# Mutations in a minibinder against an Alistipes YbjN domain-containing protein

The target is a YbjN domain-containing protein from Alistipes, and the sequence used may represent a single domain. Its binding site consists mostly of β-strands, with a few adjoining loops, and is met chiefly by helix 3 of an 87-residue minibinder. All structures and binding effects described here are computed, not measured in a laboratory.

Target sequence: MKKLSLVLLLLAGTFFTLQAQQSTQDIIRSYLKSEGYTPTTDEDGHIAFKVQGITCYAIAREVGLGCNVVQVTTAFKTEIPYEKLLEKSNAFNRNKFIAKCIASRSNPENYYSISMEFISDNQANTETQIAYSLQLIPIWVEEFKTMVAEE

Starting binder sequence: MEKFTLEEFLEKLNSDAVKEVADAQYEALLEDFRKHHPDEDEDEIENMAAAKYLIRIDDMKFEMLRLFLAGNFDEDDFEDIVDEYRR

Co-folded model of the target and the binder:
Amino acid sequence: MKKLSLVLLLLAGTFFTLQAQQSTQDIIRSYLKSEGYTPTTDEDGHIAFKVQGITCYAIAREVGLGCNVVQVTTAFKTEIPYEKLLEKSNAFNRNKFIAKCIASRSNPENYYSISMEFISDNQANTETQIAYSLQLIPIWVEEFKTMVAEE
Amino acid sequence: MEKFTLEEFLEKLNSDAVKEVADAQYEALLEDFRKHHPDEDEDEIENMAAAKYLIRIDDMKFEMLRLFLAGNFDEDDFEDIVDEYRR
């Protein structure tokens, strides 16, 4: 009788483990909620939330080997000329860790984005990287706004 | 059907078809955000639409990149992905 019970216990344990496993999007959503944010998920599966009044998005994209590229990003429309945005974004990128600022030419107004991107294959790393993104995004947004207001 | 070479892949990423799909996305996103966020000010609506626009373009290109890296990206795949995002 112990062999049958052991088999059932192993099957139940395996099934239990599978049910407990979370997608990277679920990990991000749960972490944001636990930190006091109010994330929503749109019809594309993108997670939207506000940090210090700034609307941000978090997206996990599978890249194989059990890994995801995770992107935390925000964007702003602006009347600032594209050439100035390009110059300042290059200066920003040269002087910042793990951040990406992109200037985009558009009609009728230009825009820029500030992103943090990383690769993750586990919950702890995902939560750590999101925690850094939450802290840094608002700082980088304010810094970039100051940079482009000069001149 | 032959899978794209690296040069062909890069040409498709920068193609007019991708640019046209991208341009069509922004106005639809603006309308959707206005509808679903009626209390939000217009500058914030425009910022949200700009962010989603960029994210959707990244989604489309990432799907192409993933297929290319797997050796599974050809003209039929390109057309299917572009059609998916054209709406």

Each step mutates the reference, the best design up to that point, and is compared with it. Residues belong to the binder unless labelled as the target's.

## Helix 2 and the middle of helix 3

Step 1 makes Phe33Tyr in helix 2, where the phenylalanine only grazes target Tyr57. The predicted call is no difference. The tyrosine is just as marginal, so its hydroxyl probably has little to contribute.

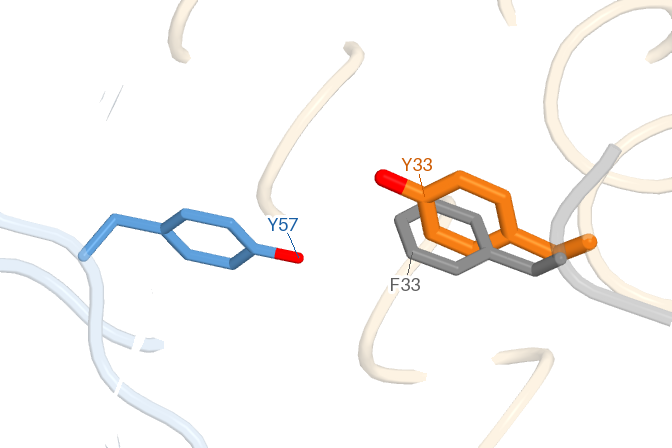
Phe33Tyr beside target Tyr57, with the old side chain in gray, the new one in orange and target residues in blue. These views use one predicted model apiece and draw its polar contacts as dashes; only those that persist from model to model count as bonds in the text.

Step 2 combines Ala51Glu and Leu54Ile in helix 3, at residues resting on target Tyr57 and Tyr111, respectively. The variant's predicted binding falls far below that of the reference. No reliable bound arrangement emerges. A charged side chain may fit poorly in the space alanine occupies, although this pair cannot isolate the cause.

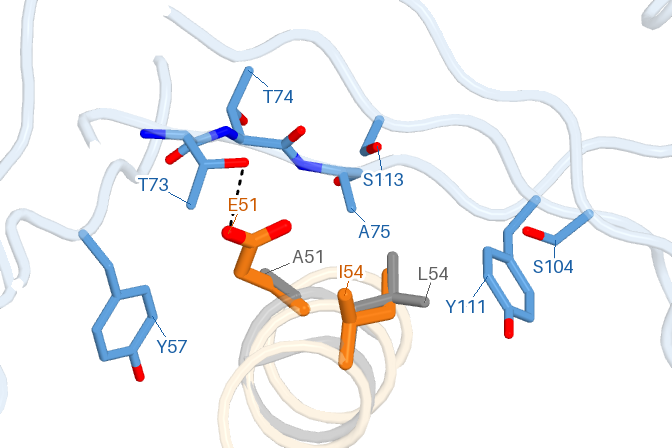
Ala51Glu and Leu54Ile with target Tyr57, Thr73, Ala75 and Tyr111.

Step 3 pairs Ala50Tyr with Ile55Val. Ala50 scarcely reaches target Ala75, while Ile55 lies against target His46, Tyr57, Ile59 and Thr73. The pair renders the binder more potent in the prediction, and this design becomes the reference. Tyr50 covers target Ala75, Ser104 and Tyr111 and hydrogen-bonds to that serine. Val55 gives up target Tyr57 but gains a backbone hydrogen bond to target Arg61. The ring plausibly fills unused space while the smaller valine lets the helix settle, though neither is tested alone.

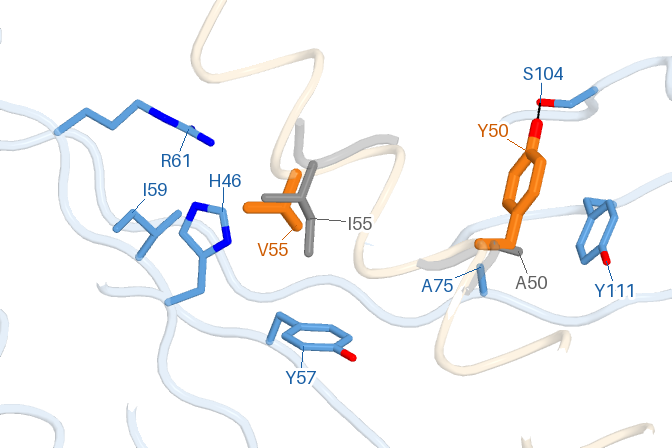
Ala50Tyr and Ile55Val with target His46, Tyr57, Ile59, Arg61, Ala75, Ser104 and Tyr111.

## The first half of helix 3 and its neighbours

Step 4 introduces Glu46Gln. The glutamate forms a salt bridge with target Lys77 but sits near the like charge of target Glu109. After this mutation, the binder is predicted to bind as before. Gln46 hydrogen-bonds to the same lysine, and the lost attraction may be offset by relief from repulsion. The reference keeps glutamate.

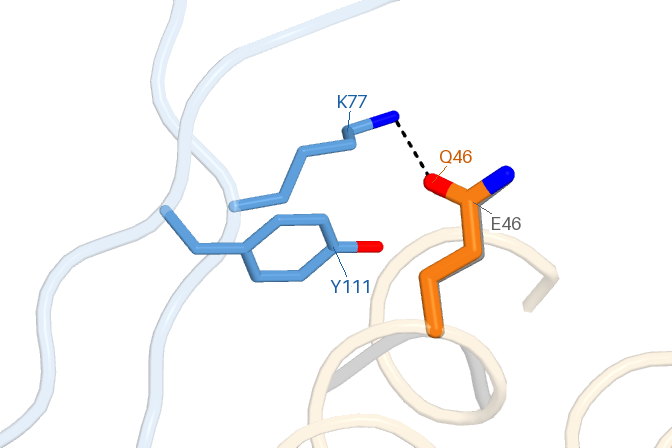
Glu46Gln with target Lys77 and Tyr111.

Step 5 tests Met48Gln, where methionine leans on target Thr55 and its backbone hydrogen-bonds to target Tyr57. With glutamine in place, we expect steady binding. It retains those contacts and adds a hydrogen bond to target Thr55, suggesting that a polar chain of similar length serves equally well. It is not adopted.

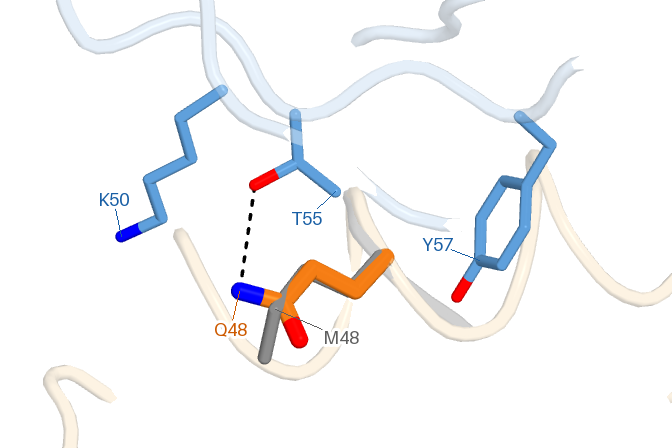
Met48Gln with target Lys50, Thr55 and Tyr57.

Step 6 combines Lys52Arg and Val55Ile. Lys52 forms salt bridges with target Asp42 and Asp44, hydrogen-bonds to target His46 and touches target Tyr57; Val55 contacts target His46, Ile59, Thr73 and Arg61. The variant's affinity is estimated to be lower than that of the reference. Arg52 adds a salt bridge to target Glu43 but loses the histidine bond, and Ile55 regains target Tyr57. Contacts at positions 40, 48 and 50 also lapse, so the added bulk may displace the helix.

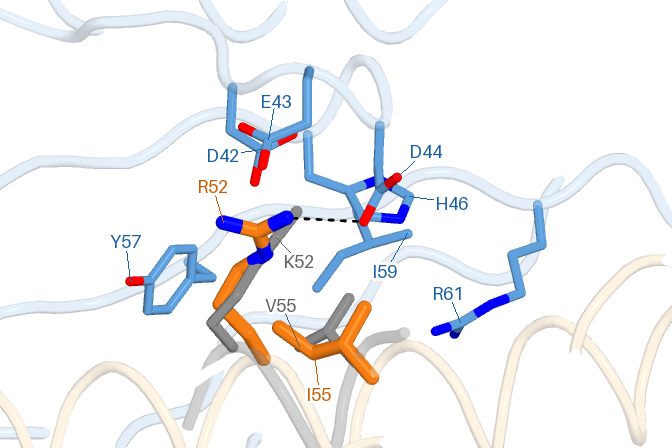
Lys52Arg and Val55Ile with target Asp42, Glu43, Asp44, His46, Tyr57 and Ile59.

Step 7 makes Glu44Asp, shortening a side chain that hydrogen-bonds to target Thr55. The prediction is worse binding. The aspartate holds no stable contact with the target, probably because it cannot reach the threonine.

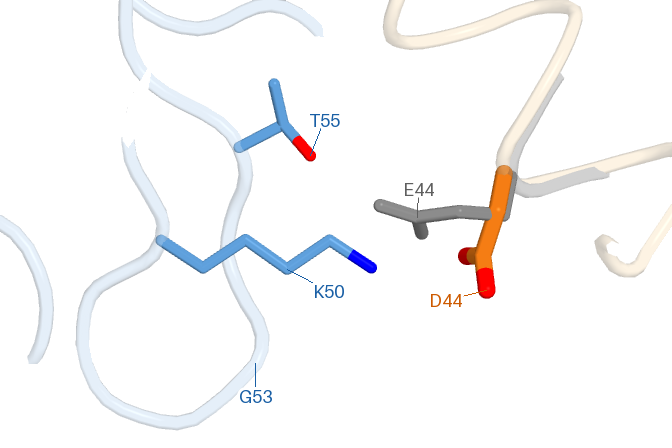
Glu44Asp with target Lys50, Gly53 and Thr55.

## The central face of helix 3

Step 8 joins Lys19Phe, at a helix 2 position with no lasting target contact, to Tyr50Phe, which removes the hydroxyl bonded to target Ser104. The variant's modelled binding parallels the reference, which is retained. Phe19 stays out of the interface, and Phe50 still covers target Ala75, Ser104 and Tyr111. The ring therefore seems to matter more than its hydrogen bond.

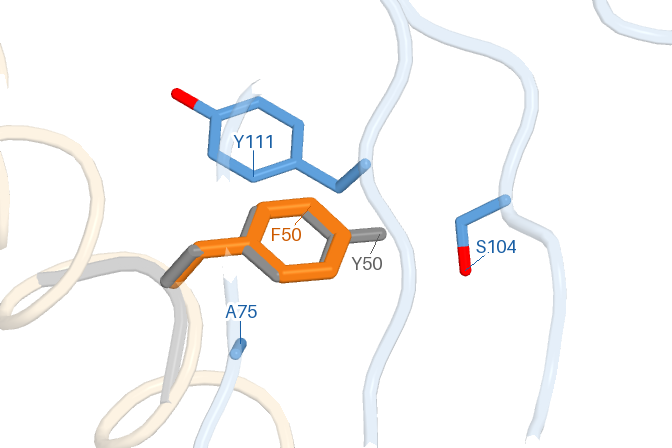
Tyr50Phe with target Ala75, Ser104 and Tyr111.

Step 9 combines Glu46Arg and Ala51Val. Glu46 pairs with target Lys77, and Ala51 now nestles against target Tyr57, Thr74 and Ala75. These mutations are predicted to make the binder less potent. Arg46 still touches the lysine but has no salt bridge, while Val51 trades target Ala75 for Thr73. Adjacent positive charges, crowding at position 51, or both could be responsible.

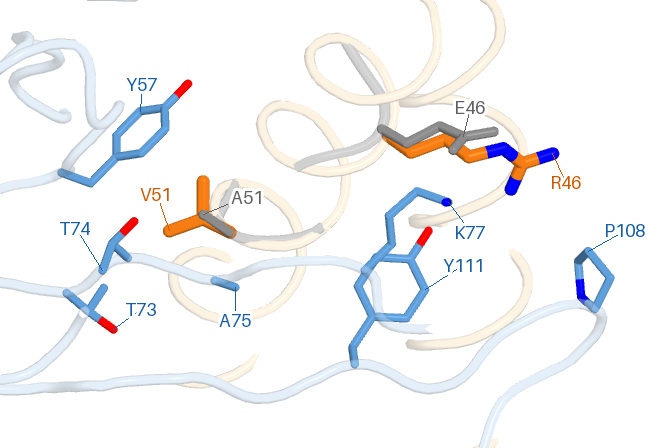
Glu46Arg and Ala51Val with target Tyr57, Thr73, Thr74, Ala75 and Lys77.

Step 10 pairs Ala51Tyr with Lys52Ile, replacing the same close-fitting alanine and the lysine bridged to target Asp42 and Asp44. After these mutations, the binder is expected to bind far more loosely. The complex cannot be modelled with confidence. Tyrosine may be too large for the space, and isoleucine cannot form salt bridges, but their shares in the loss are unknown.

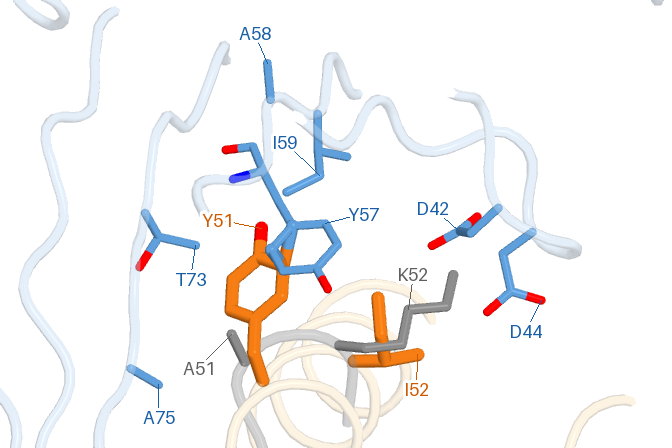
Ala51Tyr and Lys52Ile with target Asp42, Asp44, Tyr57, Thr73 and Ala75.

Step 11 combines Leu54Ile and Arg66Met. In the reference, Leu54 only skims target Thr73, Ala75 and Ser113, and Arg66 hydrogen-bonds to the backbone of target Glu62. If we introduce both, the prediction is tighter binding, and the pair is carried forward. Ile54 sits against target Thr73, while Met66 just brushes target Glu62 and Val63. Better packing at position 54 may help, though either mutation could supply the gain. Isoleucine's acceptance here also points to Ala51Glu as the likelier problem in step 2.

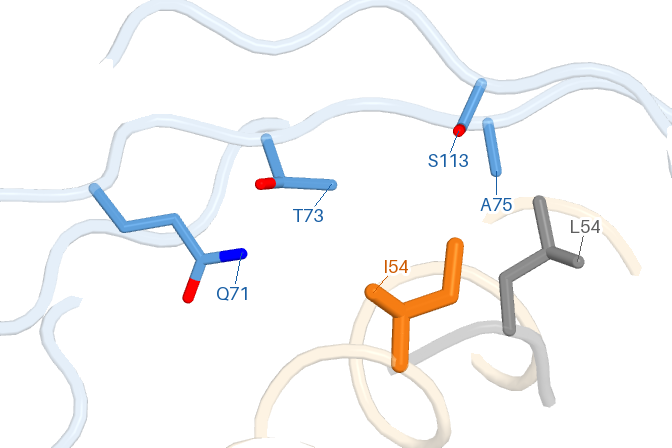
Leu54Ile with target Gln71, Thr73, Ala75 and Ser113.

Step 12 makes Tyr50Trp, enlarging the ring that lies over target Ala75, Ser104 and Tyr111. The estimated affinity is close to that of the reference, so tyrosine stays. Trp50 extends to target Ser106 but loses the hydrogen bond to target Ser104. This surface appears to accept any of the aromatic side chains tried.

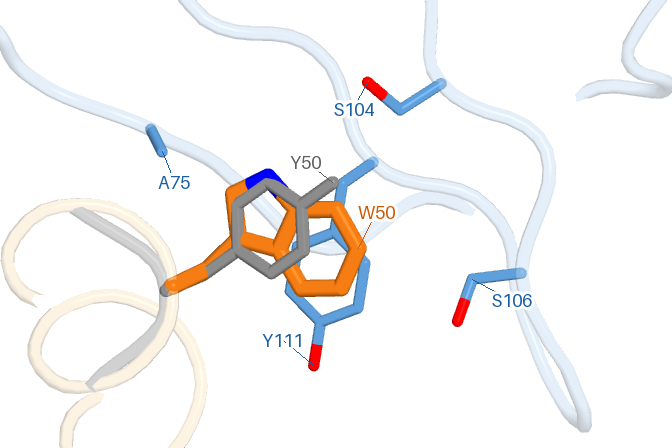
Tyr50Trp with target Ala75, Ser104, Ser106 and Tyr111.

Step 13 introduces Tyr53Met. Tyr53 touches target Tyr111 in the starting design but has no persistent contact in the reference. The predicted call is better, and the variant becomes the reference. Met53 and Ile54 both now meet target Tyr111, which loses its hydrogen bond from binder Tyr26, and Asp43 and Tyr50 pack against target Lys77. Flexible methionine probably fits around the target's ring more readily than a rigid tyrosine does.

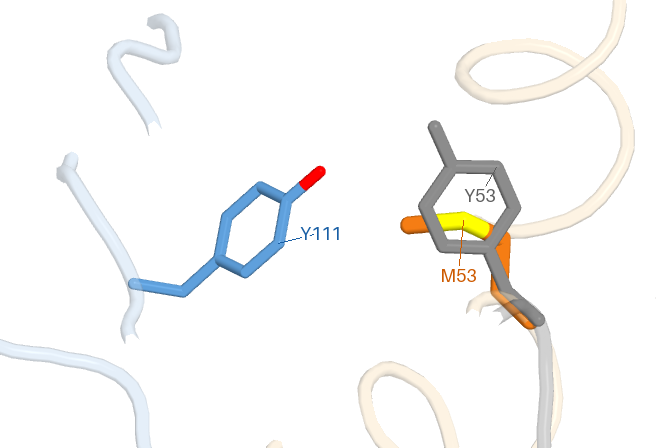
Tyr53Met with target Tyr111.

## The ends of helix 3 and nearby positions

Step 14 tests Phe62Glu late in helix 3, where the ring spans target Arg61, Glu62 and Val63. The variant is predicted to underperform the reference. The new glutamate touches only target Arg61, and Asp43 and Asn47 lose their interactions with target Lys77. Reduced nonpolar coverage is a likely cause, perhaps compounded by placing an acid near target Glu62.

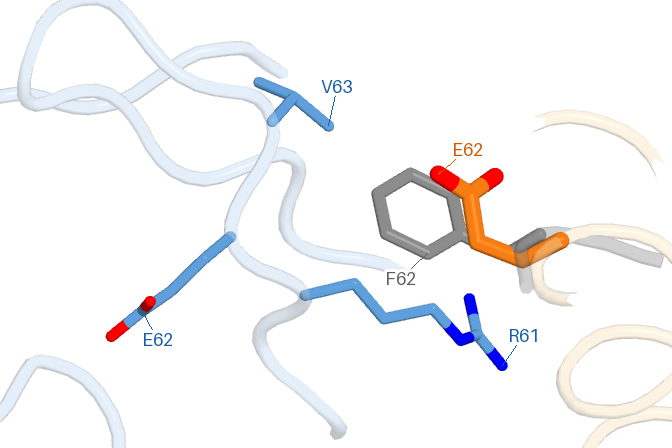
Phe62Glu with target Arg61, Glu62 and Val63.

Step 15 combines His36Asn in helix 2 with Asp39Gly in the following loop; neither original residue engages the target consistently. The pair leaves the binder neither more nor less potent in the model and is set aside. The replacements also stay clear of the target, which presumably explains the lack of effect.

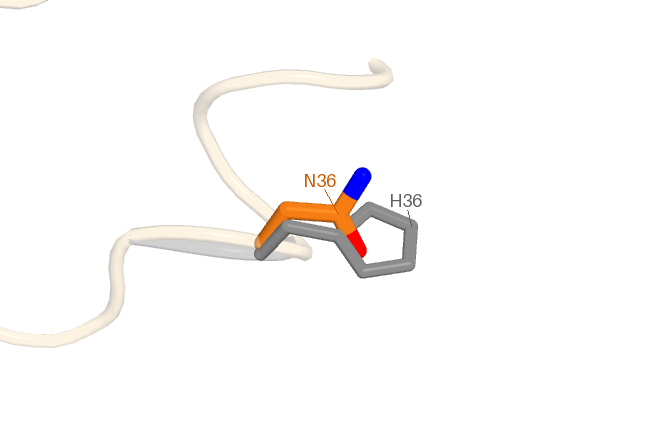
His36Asn, with no target residue near enough to be drawn.

Step 16 revisits Met48Gln in the present reference, where methionine contacts only target Thr55. After the mutation, the binder is expected to bind much as before. Glutamine preserves the packing, this time without a hydrogen bond, again suggesting that either chain fits. Methionine is kept.

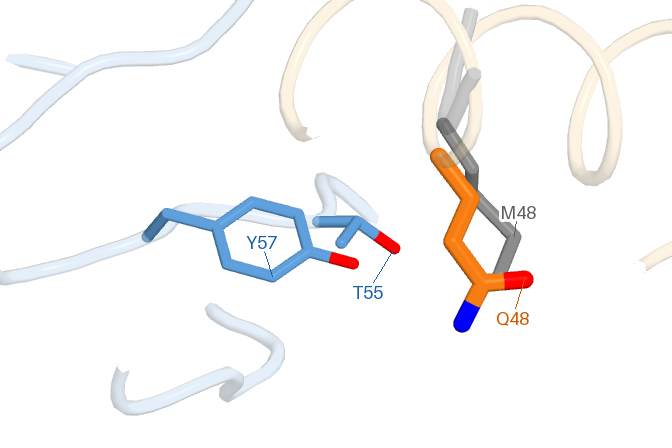
Met48Gln with target Thr55 and Tyr57.

Step 17 pairs Lys52Leu with Phe62Gln, replacing the lysine bridged to target Asp42 and Asp44 and the ring over target Arg61, Glu62 and Val63. With both introduced, we expect looser binding. Leu52 touches target His46 and Tyr57 but forms no salt bridges. Gln62 contacts target Arg61 and hydrogen-bonds to the backbone of target Glu62, leaving target Val63 behind. Lost charge pairing and lost ring packing may both contribute.

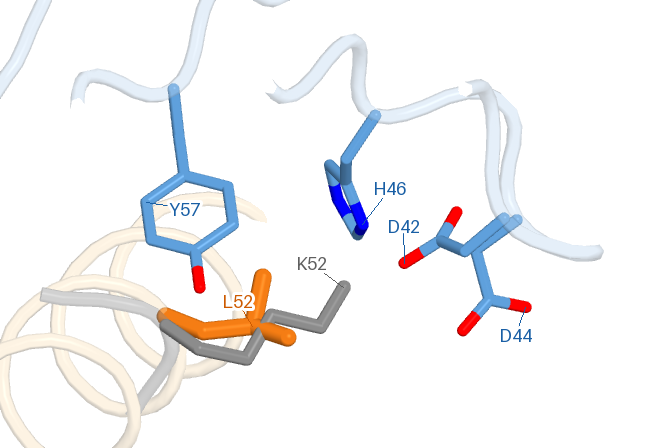
Lys52Leu with target Asp42, Asp44, His46 and Tyr57.

Step 18 combines Asp43Ser and Glu44Asp, at residues that form a salt bridge with target Lys77 and a hydrogen bond with target Thr55, respectively. The variant's affinity is estimated to be near that of the reference, which stands. Both interactions disappear, but Asn47 exchanges its hydrogen bond to the backbone of target Lys77 for bonds to target Thr74 and the backbones of target Thr55 and Ala75. This rearrangement may compensate for the shortening that was costly in step 7.

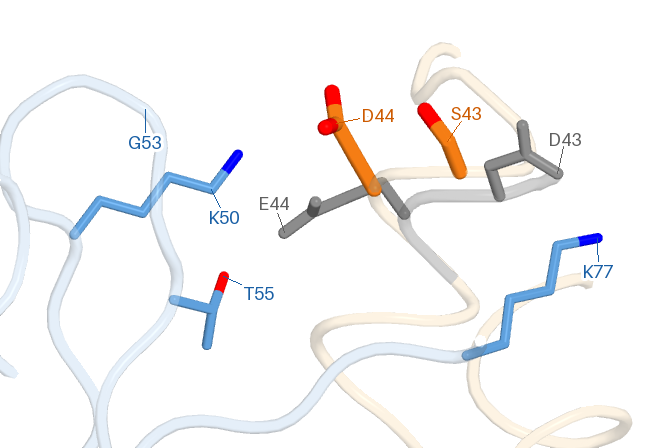
Asp43Ser and Glu44Asp with target Lys50, Gly53, Thr55 and Lys77.

Step 19 pairs Met48Leu with Tyr50Gln. Met48 rests on target Thr55, and Tyr50 on target Lys77 and Tyr111. The prediction is far worse binding. Leu48 shifts to target Tyr57, and Gln50 touches target Ala75, Phe76, Lys77 and Tyr111, while Asp43 loses its salt bridge to target Lys77. Glutamine probably substitutes poorly for a flat aromatic surface despite its wide reach, although branching at position 48 may also hurt.

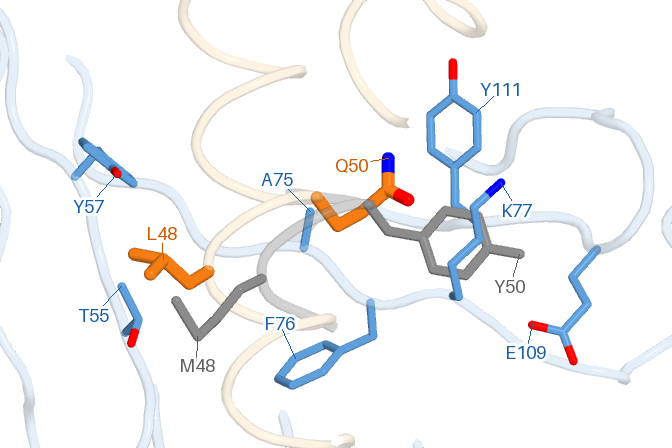
Met48Leu and Tyr50Gln with target Thr55, Tyr57, Ala75, Phe76, Lys77 and Tyr111.

## The complete interface

The best design is that of step 13, carrying Ala50Tyr, Tyr53Met, Leu54Ile, Ile55Val and Arg66Met. It is predicted to bind far better than the starting design, and its interface is modelled with confidence.

Final binder sequence: MEKFTLEEFLEKLNSDAVKEVADAQYEALLEDFRKHHPDEDEDEIENMAYAKMIVRIDDMKFEMLMLFLAGNFDEDDFEDIVDEYRR

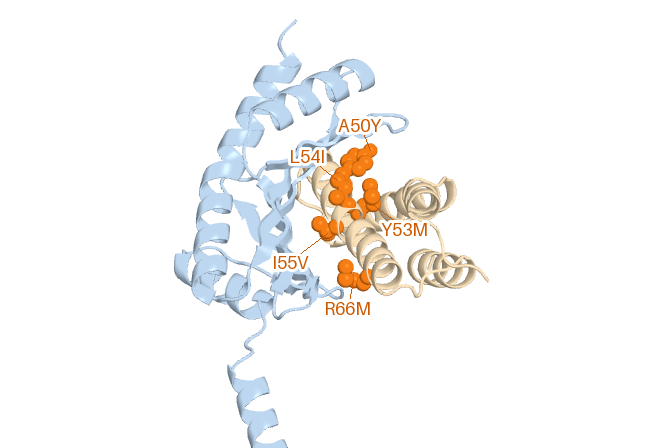
The final complex, with the target in pale blue, the binder in pale orange and the side chains that differ from the start as orange spheres.

The predictions favor a helix with compact side chains at its center: Ala51 against target Tyr57, Thr74 and Ala75, and Val55 against target His46, Tyr57 and Thr73. Around target Tyr111, they favor an aromatic ring at position 50 and flexible Met53, accompanied by Ile54, whose benefit is not separated from that of Met66. Phe62 is preferred over target Arg61, Glu62 and Val63.

The favored polar contacts include Lys52 facing target Asp42, Asp44 and His46, and Glu44 reaching target Thr55 unless neighbouring contacts compensate. Arg56, Asp58 and Asp59 keep their links to target Asp44, Gln71 and Arg61, respectively, but are untested. Glutamine is tolerated at positions 46 and 48, and the mutations tried in helix 2 and the following loop have little effect.

The predictions argue against replacing the ring at position 62 with a polar side chain. On the evidence of paired mutations only, they also discourage enlarging position 51 or 55, replacing Lys52, placing arginine at position 46 and giving up the ring at position 50.